# A two-helix minibinder against an AraC/XylS-type domain

A phenylalanine at the end of a helix marks one edge of this site, which runs across leucines and a second phenylalanine to a lysine-bearing rim. The target is an HTH araC/xylS-type domain-containing protein from the FCB group, and the binder has 63 residues.

Target sequence: MTELNIKNMVCDRCIHVVKGELKKIGYETADVGLGYVKIDQNLNKESREKIGNLLSSFGFELLDSDKAKMIERIKNLVISRIHHTDELDLKVNWSTLLSTQLNHDYSFISSLFSSVEGITLEQYIIRQKIERVKELLFYDELSLKEIAYKLDYSSVQHLSTQFKKLQDKHLQILK

Starting binder: RERRRRRRRRRRRLRRRYRRIRREFKEAFEGYPKEHNDPDAEEIMEDFMRFLDDVYEDLLARL

Folding the sequences together gives this model.
């Protein structure tokens, strides 16, 4: 089983093109989705290069395994920090946290994340916080003010403003 | 019969929680638009209220 991560493959049209081209060169059963291709066999160096060259001709780029692992680490750090309920940390500097933990500058991390995931890292973080808000709203006895503080918002107004930003960006992405 | 009674109690509890949270949000914004004269404040408030309503309706439908 081989999983290939693909930069710039962020639309449904891209999936159809890649599926069709892989079928033409013998990979009819490949599972193709946004940012990935899964092939049910091991690929030798020649086959991997052939697929890479094919994708490049359509403007896509294979991510190496190190960059794919970095995306997964970014997501795990964000999820762990937001959903770890006992830390009421007043300061979560995401750029410092992520750059320190991943040994890369934040601009590189942020750029890589958006090119693979199709949303900005900031949007991803807000999305995770809003999912946490849903859990806390109706299954906990916390006030809305306490929920906002728990998620490192300075006020209920600040939380609602951040939600608005996510809503506007989400609609743009879906289009 | 027991299942119906338990479901009714959970719906009432959820509705009371929803009304409390919704009221708290309105109170937090009561003076904000006037005090800051922010043209986006009303839209932000309406969008977040819709979010609260949507979460409530989704949870209610699952009971």
């Amino acid at each position: 089983m081989t999983e290939l991560n693909i930069k710039n493959m962020v639309c449904d049209r891209c999936i159809h093109v890649v599926k069709g081209e892989l079928k033409k060169i013998g990979y009819e059963t490949a599972d193709v989705g946004l940012g990935y291709v899964k092939i049910d066999q091991n690929l030798n160096k020649e086959s991997r290069e052939k697929i890479g060259n094919l994708l490049s001709s359509f403007g896509f780029e294979l991510l190496d395994s190190d960059k794919a692992k970095m995306i997964e680490r970014i997501k795990n750090l964000v999820i762990s920090r937001i959903h770890h309920t006992d830390e009421l940390d007043l300061k979560v500097n995401w750029s410092t946290l992520l750059s320190t933990q991943l040994n890369h500058d934040y601009s590189f991390i942020s750029s890589l994340f958006s090119s693979v995931e199709g949303i900005t890292l900031e949007q991803y973080i807000i999305r995770q916080k809003i999912e946490r808000v849903k859990e806390l709203l109706f299954y906990d006895e916390l006030s809305l003010k306490e929920i906002a503080y728990k998620l490192d918002y300075s006020s209920v107004q600040h939380l609602s403003t951040q939600f608005k930003k996510l809503q506007d960006k989400h609609l743009q992405i879906l289009k | 019969r027991e299942r119906r009674r338990r479901r009714r109690r959970r719906r009432r509890r959820l509705r009371r929680r929803y009304r409390r949270i919704r009221r708290e949000f309105k109170e937090a914004f009561e003076g904000y638009p006037k005090e800051h004269n922010d043209p986006d404040a009303e839209e932000i408030m309406e969008d977040f209220m819709r979010f609260l309503d949507d979460v409530y309706e989704d949870l209610l439908a699952r009971l």

Every structure and outcome here is computed, with no laboratory measurement behind it. Each variant is built on, and compared with, the best design so far, called the working design. Mutations always refer to the binder.

## The second helix and the far end of the first

Q: The binder's Val55 rests against the target's Lys134. Suppose someone swaps in V55E. Would that be an upgrade for binding?

A: No, a predicted downgrade, so valine stays. Glu55 touches the target's Lys134 and Phe138 but forms no salt bridge, and the binder's Phe48 and Phe51 lose some packing. The spot probably suits a small nonpolar group better than an unpaired charge.

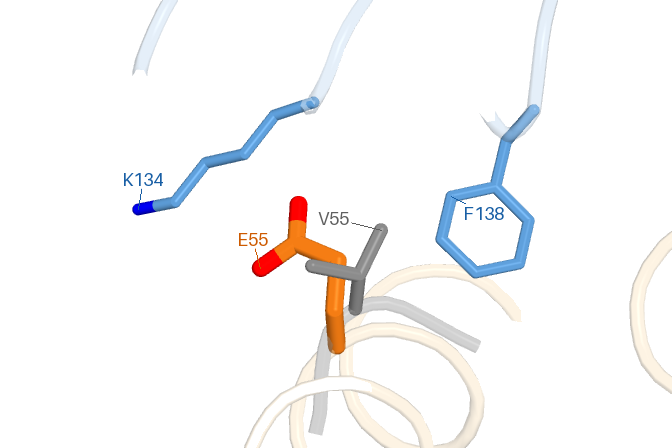
V55E beside the target's Lys134 and Phe138, with the old side chain gray, the new one orange and target residues blue. Throughout, dashed lines are the polar contacts of just the one model drawn; the text follows the consensus of the predictions, so the two can differ.

Q: The binder's Phe51 lies against the target's Ile130, Val133, Lys134 and Phe163. Is F51M an upgrade over the working design?

A: Yes, it is a computed upgrade and is carried forward. Met51 keeps Lys134 and Phe163 and trades the others for Leu137, while the binder's Tyr56 reaches the target's Phe138. A flexible hydrophobic chain may settle here more easily than a rigid ring.

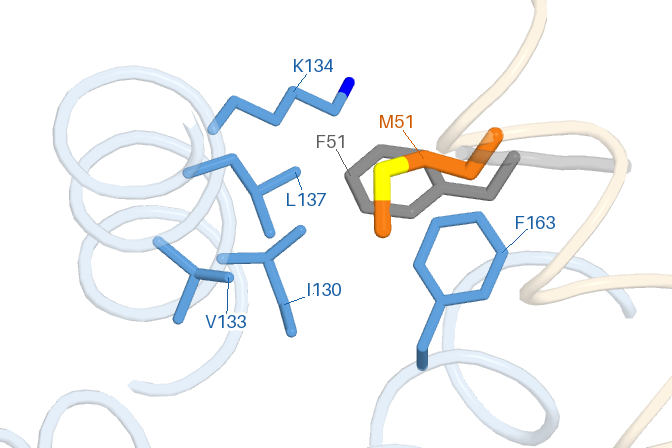
F51M with the target's Ile130, Val133, Lys134, Leu137 and Phe163.

Q: The binder's Phe29 meets the target's Gln157 and Ser160. Briefly: F29N and binding?

A: No clear predicted effect, and the working design stands. Asn29 only grazes the target's Val156 and Gln157, suggesting that the ring's contacts with this polar patch contribute little.

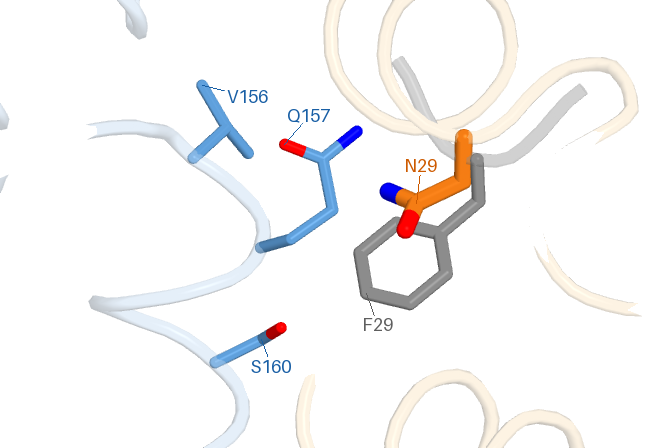
F29N near the target's Val156, Gln157 and Ser160.

Q: The binder's Phe48 sits among the target's Leu144, Leu159, Ser160 and Phe163. Should F48M go into affinity maturation?

A: No; it seems to undermine predicted binding badly. The binder can no longer be placed with confidence. This hydrophobic hollow may need the broad, flat shape of phenylalanine.

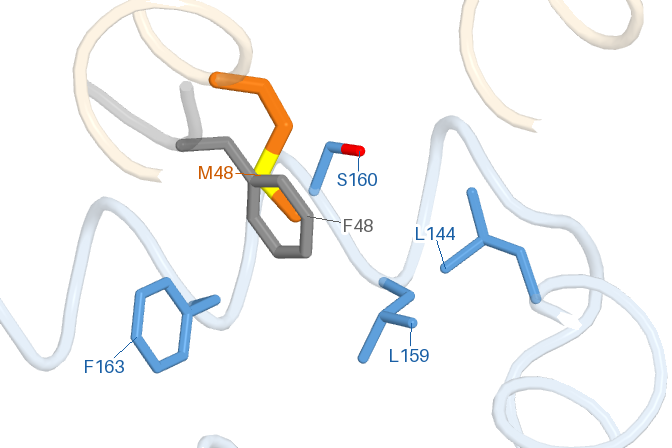
F48M among the target's Leu144, Leu159, Ser160 and Phe163.

Q: The binder's Ala28 touches the target's Val156, and its backbone hydrogen-bonds to Gln157. Would swapping in A28M be an upgrade?

A: No, a large predicted downgrade. No reliable complex emerges, so contacts cannot explain it. A long nonpolar chain may find no suitable partner so near the target's charged Lys145.

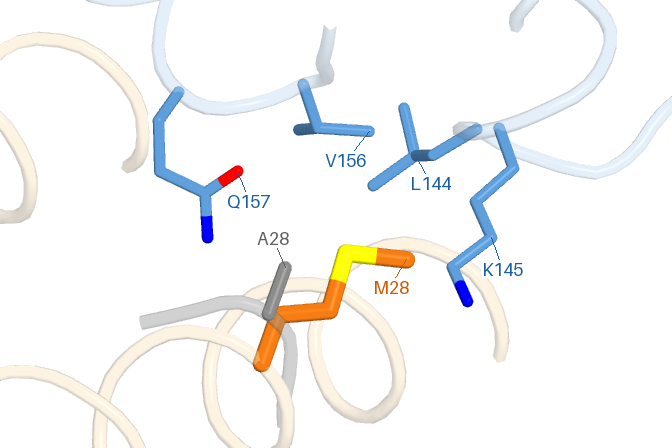
A28M near the target's Leu144, Lys145, Val156 and Gln157.

Q: The binder's Asp47 touches the target's Phe163 and forms a salt bridge with Lys164, though the like-charged Asp168 is close. Is D47H an upgrade?

A: No, it is a modelled downgrade. His47 leans on the target's Lys164 and Gln167 without a salt bridge. The lost charge, the bulkier ring or the departure from Phe163 could be responsible.

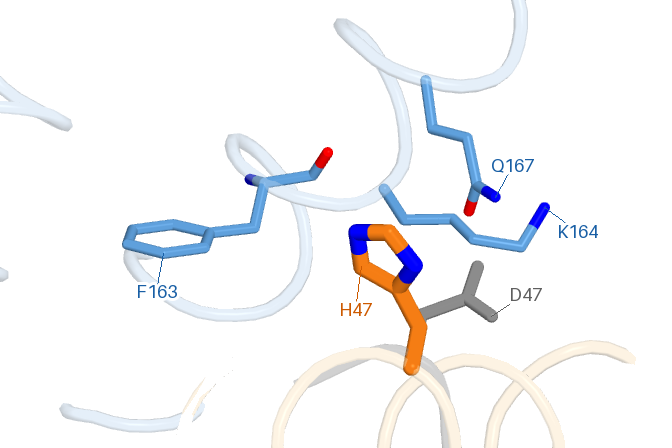
D47H with the target's Phe163, Lys164 and Gln167.

Q: Back to the binder's Phe48, set against the target's Leu144, Leu159, Ser160 and Phe163. What does F48W do to binding?

A: It severely impairs predicted binding, leaving no trustworthy binding mode. With both a flexible chain and a larger ring faring badly, the hollow appears to select for shape as well as hydrophobicity.

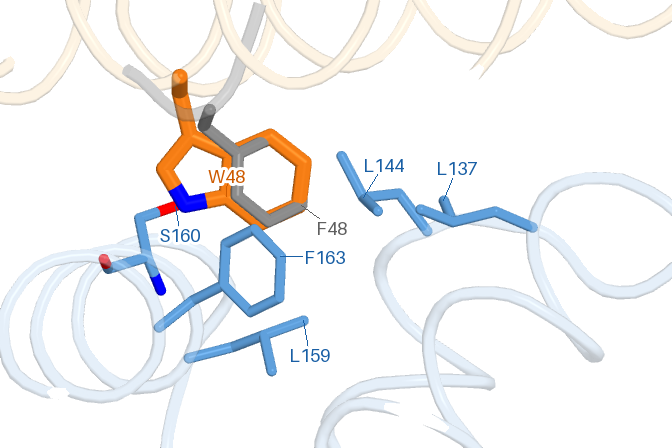
F48W among the target's Leu137, Leu144, Leu159, Ser160 and Phe163.

## Around the target's Leu137

Q: The binder's Ile21 contacts the target's Leu144. Should I21H go into the design?

A: Yes; it seems to boost predicted binding and joins the working design. His21 spans the target's Leu137 and Leu144. The binder's Arg17 shifts a hydrogen bond from the backbone of Leu142 to that of Phe138, and its Tyr32 gains Thr161 as other packing loosens. A flat, partly polar ring plausibly suits leucines bordered by exposed backbone.

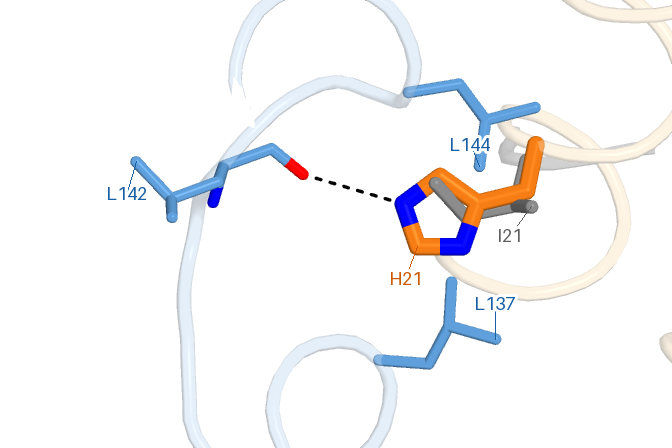
I21H with the target's Leu137, Leu142 and Leu144.

Q: The binder's Val55 now touches the target's Lys134 and Leu137. Suppose we swap in V55W. An upgrade?

A: No, a steep predicted downgrade, with no dependable placement of the binder. Glutamate and tryptophan are both larger than valine, so space may be limited.

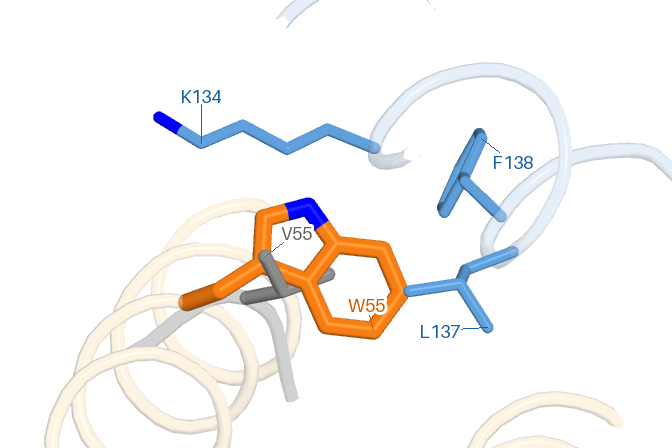
V55W beside the target's Lys134, Leu137 and Phe138.

Q: The binder's Leu52 rests on the target's Leu137. Is L52H an upgrade over the working design?

A: No, it is a computed downgrade. His52 reaches both Leu137 and Phe138, but among several shifts the binder's Phe25, Ala28 and Tyr32 lose contacts around the target's Val156 to Thr161. A polar ring in this greasy spot may unsettle how the helices sit.

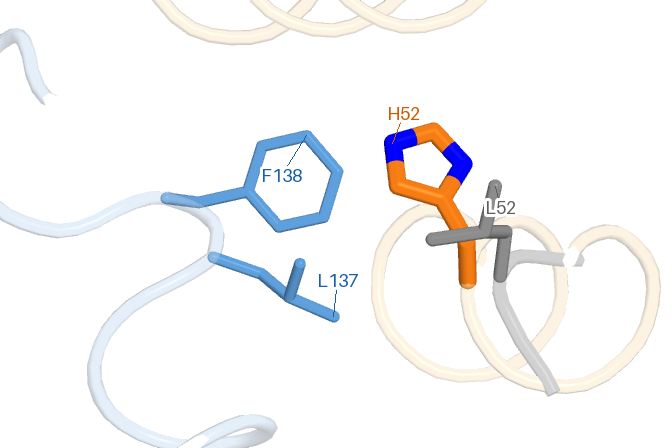
L52H with the target's Leu137 and Phe138.

## The turn between the helices and its neighbours

Q: The binder's Gly31 has no lasting contact with the target. Briefly: G31M and binding?

A: It sharply impairs predicted binding. Met31 stays clear of the target too, while the binder's Tyr32 and Ile44 lose the target's Thr161 and its His21 and Phe25 gain contacts. These shifts hardly explain so large a drop; perhaps the turn needs glycine's backbone freedom.

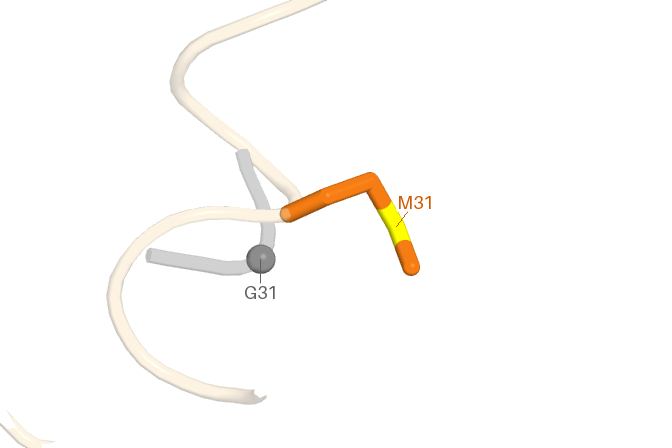
G31M, with no target residue close enough to be drawn.

Q: The binder's His21 touches the target's Leu137 and Leu144, its Phe29 brushes Gln157 and Ser160, and its Phe48 meets Leu159, Ser160 and Phe163. Should H21N + F29W + F48Y go in?

A: No; together they seem to undermine predicted binding severely, and no convincing complex forms. Tyrosine's hydroxyl could be unwelcome in the hydrophobic hollow, but no single mutation can be blamed.

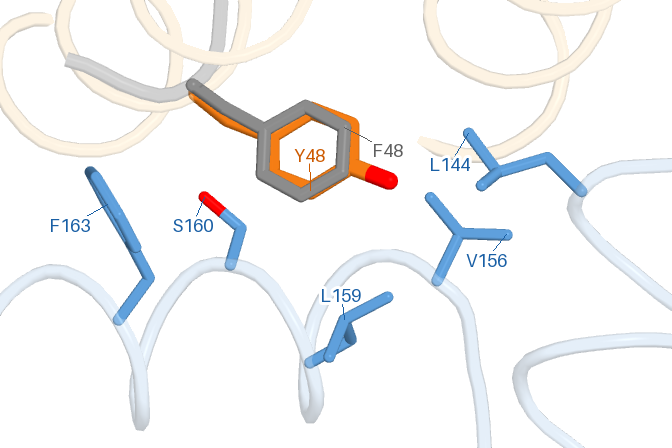
F48Y, one mutation of this variant, with the target's Leu144, Val156, Leu159, Ser160 and Phe163.

Q: The binder's Phe29 still only skims the target's Gln157 and Ser160. Would F29L alone be an upgrade?

A: No, a large predicted downgrade, with the binder's position left uncertain. The contacts do not explain why, since asparagine was tolerated here, although in an earlier working design.

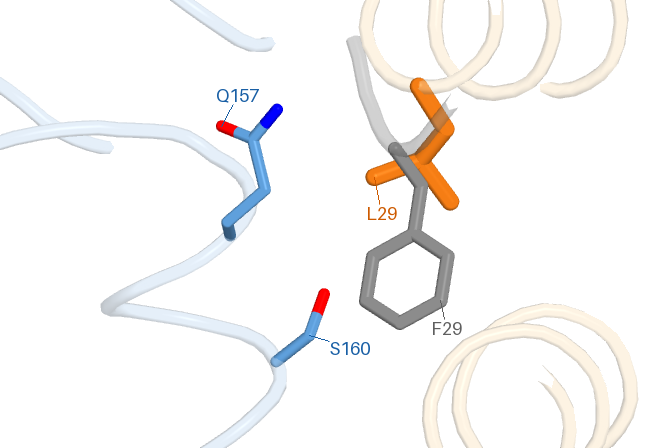
F29L near the target's Gln157 and Ser160.

## The rim of the site

Q: The binder's Tyr18 and Tyr56 have no consistent target contact, while its Ala28 touches the target's Val156 and hydrogen-bonds through its backbone to Gln157. Is Y18L + A28E + Y56F an upgrade?

A: Yes, it is a predicted upgrade, and all three are carried forward. Glu28 keeps alanine's contacts and adds a salt bridge to the target's Lys145. Phe56 grazes the target's Leu137, and Leu18 stays out of the interface. The charge pair could explain why glutamate is accepted where methionine was not, but the gain belongs to the set.

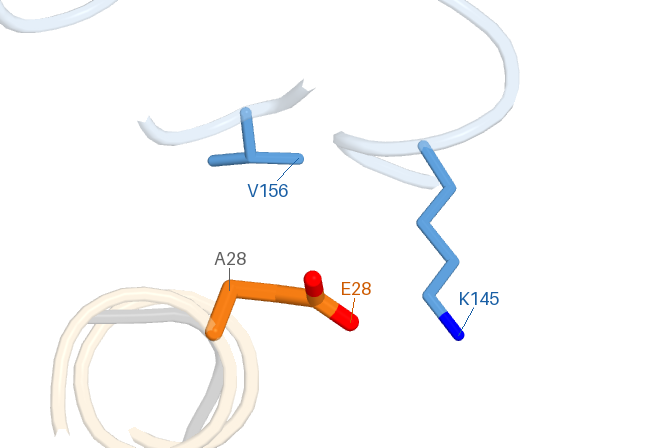
A28E, one mutation of this variant, with the target's Lys145 and Val156.

Q: In this working design's model, the binder's Asp47 contacts only the target's Phe163. What does D47A do to binding?

A: Essentially nothing in the prediction, so aspartate stays. Ala47 still touches Phe163; the binder's Glu43 loses its salt bridge to the target's Lys164, and its Asp58 reaches Phe138. The charge at 47 looks dispensable here, so histidine's earlier cost may owe more to shape.

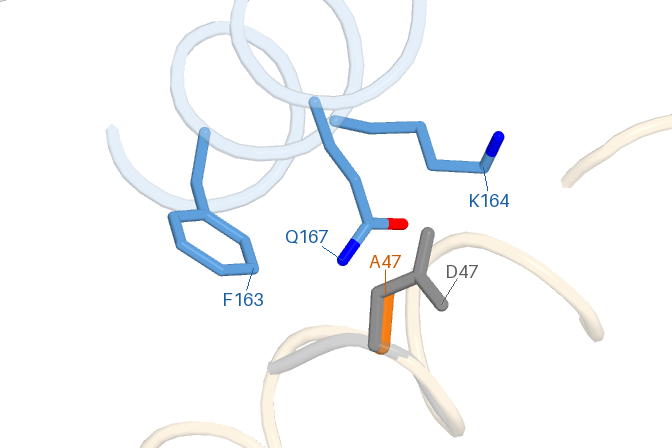
D47A with the target's Phe163, Lys164 and Gln167.

Q: The binder's Arg17 hydrogen-bonds to the backbone of the target's Leu137 and Asp140 and lies against Glu141. Should R17L go in?

A: Yes; it seems to boost predicted binding and is kept. Leu17 settles against the target's Phe138, while the binder's Arg13 bonds to the Phe138 backbone and forms a salt bridge with Asp140. Some packing by the binder's Phe48, Met51 and Arg62 is lost. Leucine probably supplies hydrophobic cover while the nearby arginine takes over the polar role.

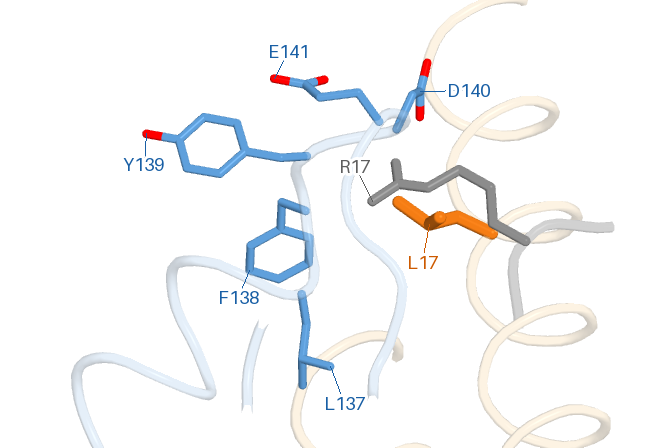
R17L with the target's Leu137, Phe138, Tyr139, Asp140 and Glu141.

## The whole interface

The best design overall carries R17L + Y18L + I21H + A28E + F51M + Y56F. Its modelled interface is confident, and its predicted binding is far better than that of the starting binder.

Final binder: RERRRRRRRRRRRLRRLLRRHRREFKEEFEGYPKEHNDPDAEEIMEDFMRMLDDVFEDLLARL

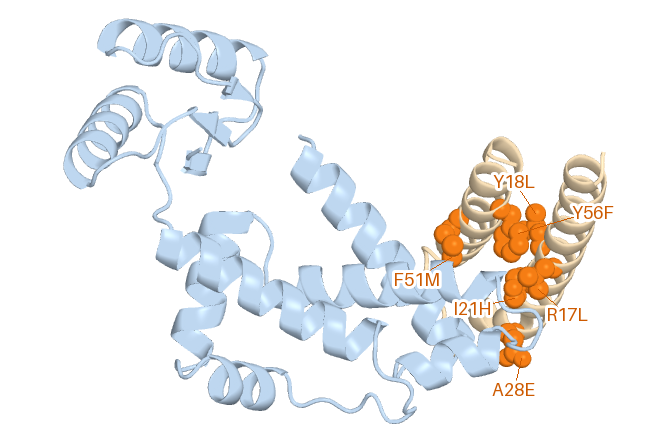
The final complex, with the target pale blue, the binder pale orange and the side chains that differ from the start as orange spheres.

What does this target want? The predictions favor a closely fitted hydrophobic centre: the binder's Phe48 against the target's Leu159 and Phe163, a flexible Met51 beside it, and a compact Val55 at Lys134. The binder's Leu14, Leu17, Leu52, Phe56 and Leu59 cover the target's Leu137 and Phe138, while its His21 spans Leu137 and Leu144.

At the rim, they favor polar partners, although these are not tested one by one. The binder's Arg13 pairs with the target's Asp140, its Glu28 with Lys145, and its Glu43 and Asp47 with Lys164, though alanine serves about as well at 47. The binder's Arg20 and Glu24 hydrogen-bond to the target's backbone between Asp140 and Lys145.

The predictions argue against replacing the binder's Phe48, enlarging or charging position 55, and putting histidine at 47 or 52. They also disfavor methionine at 28 or 31 and leucine at 29, so even positions that make little contact with the target deserve care.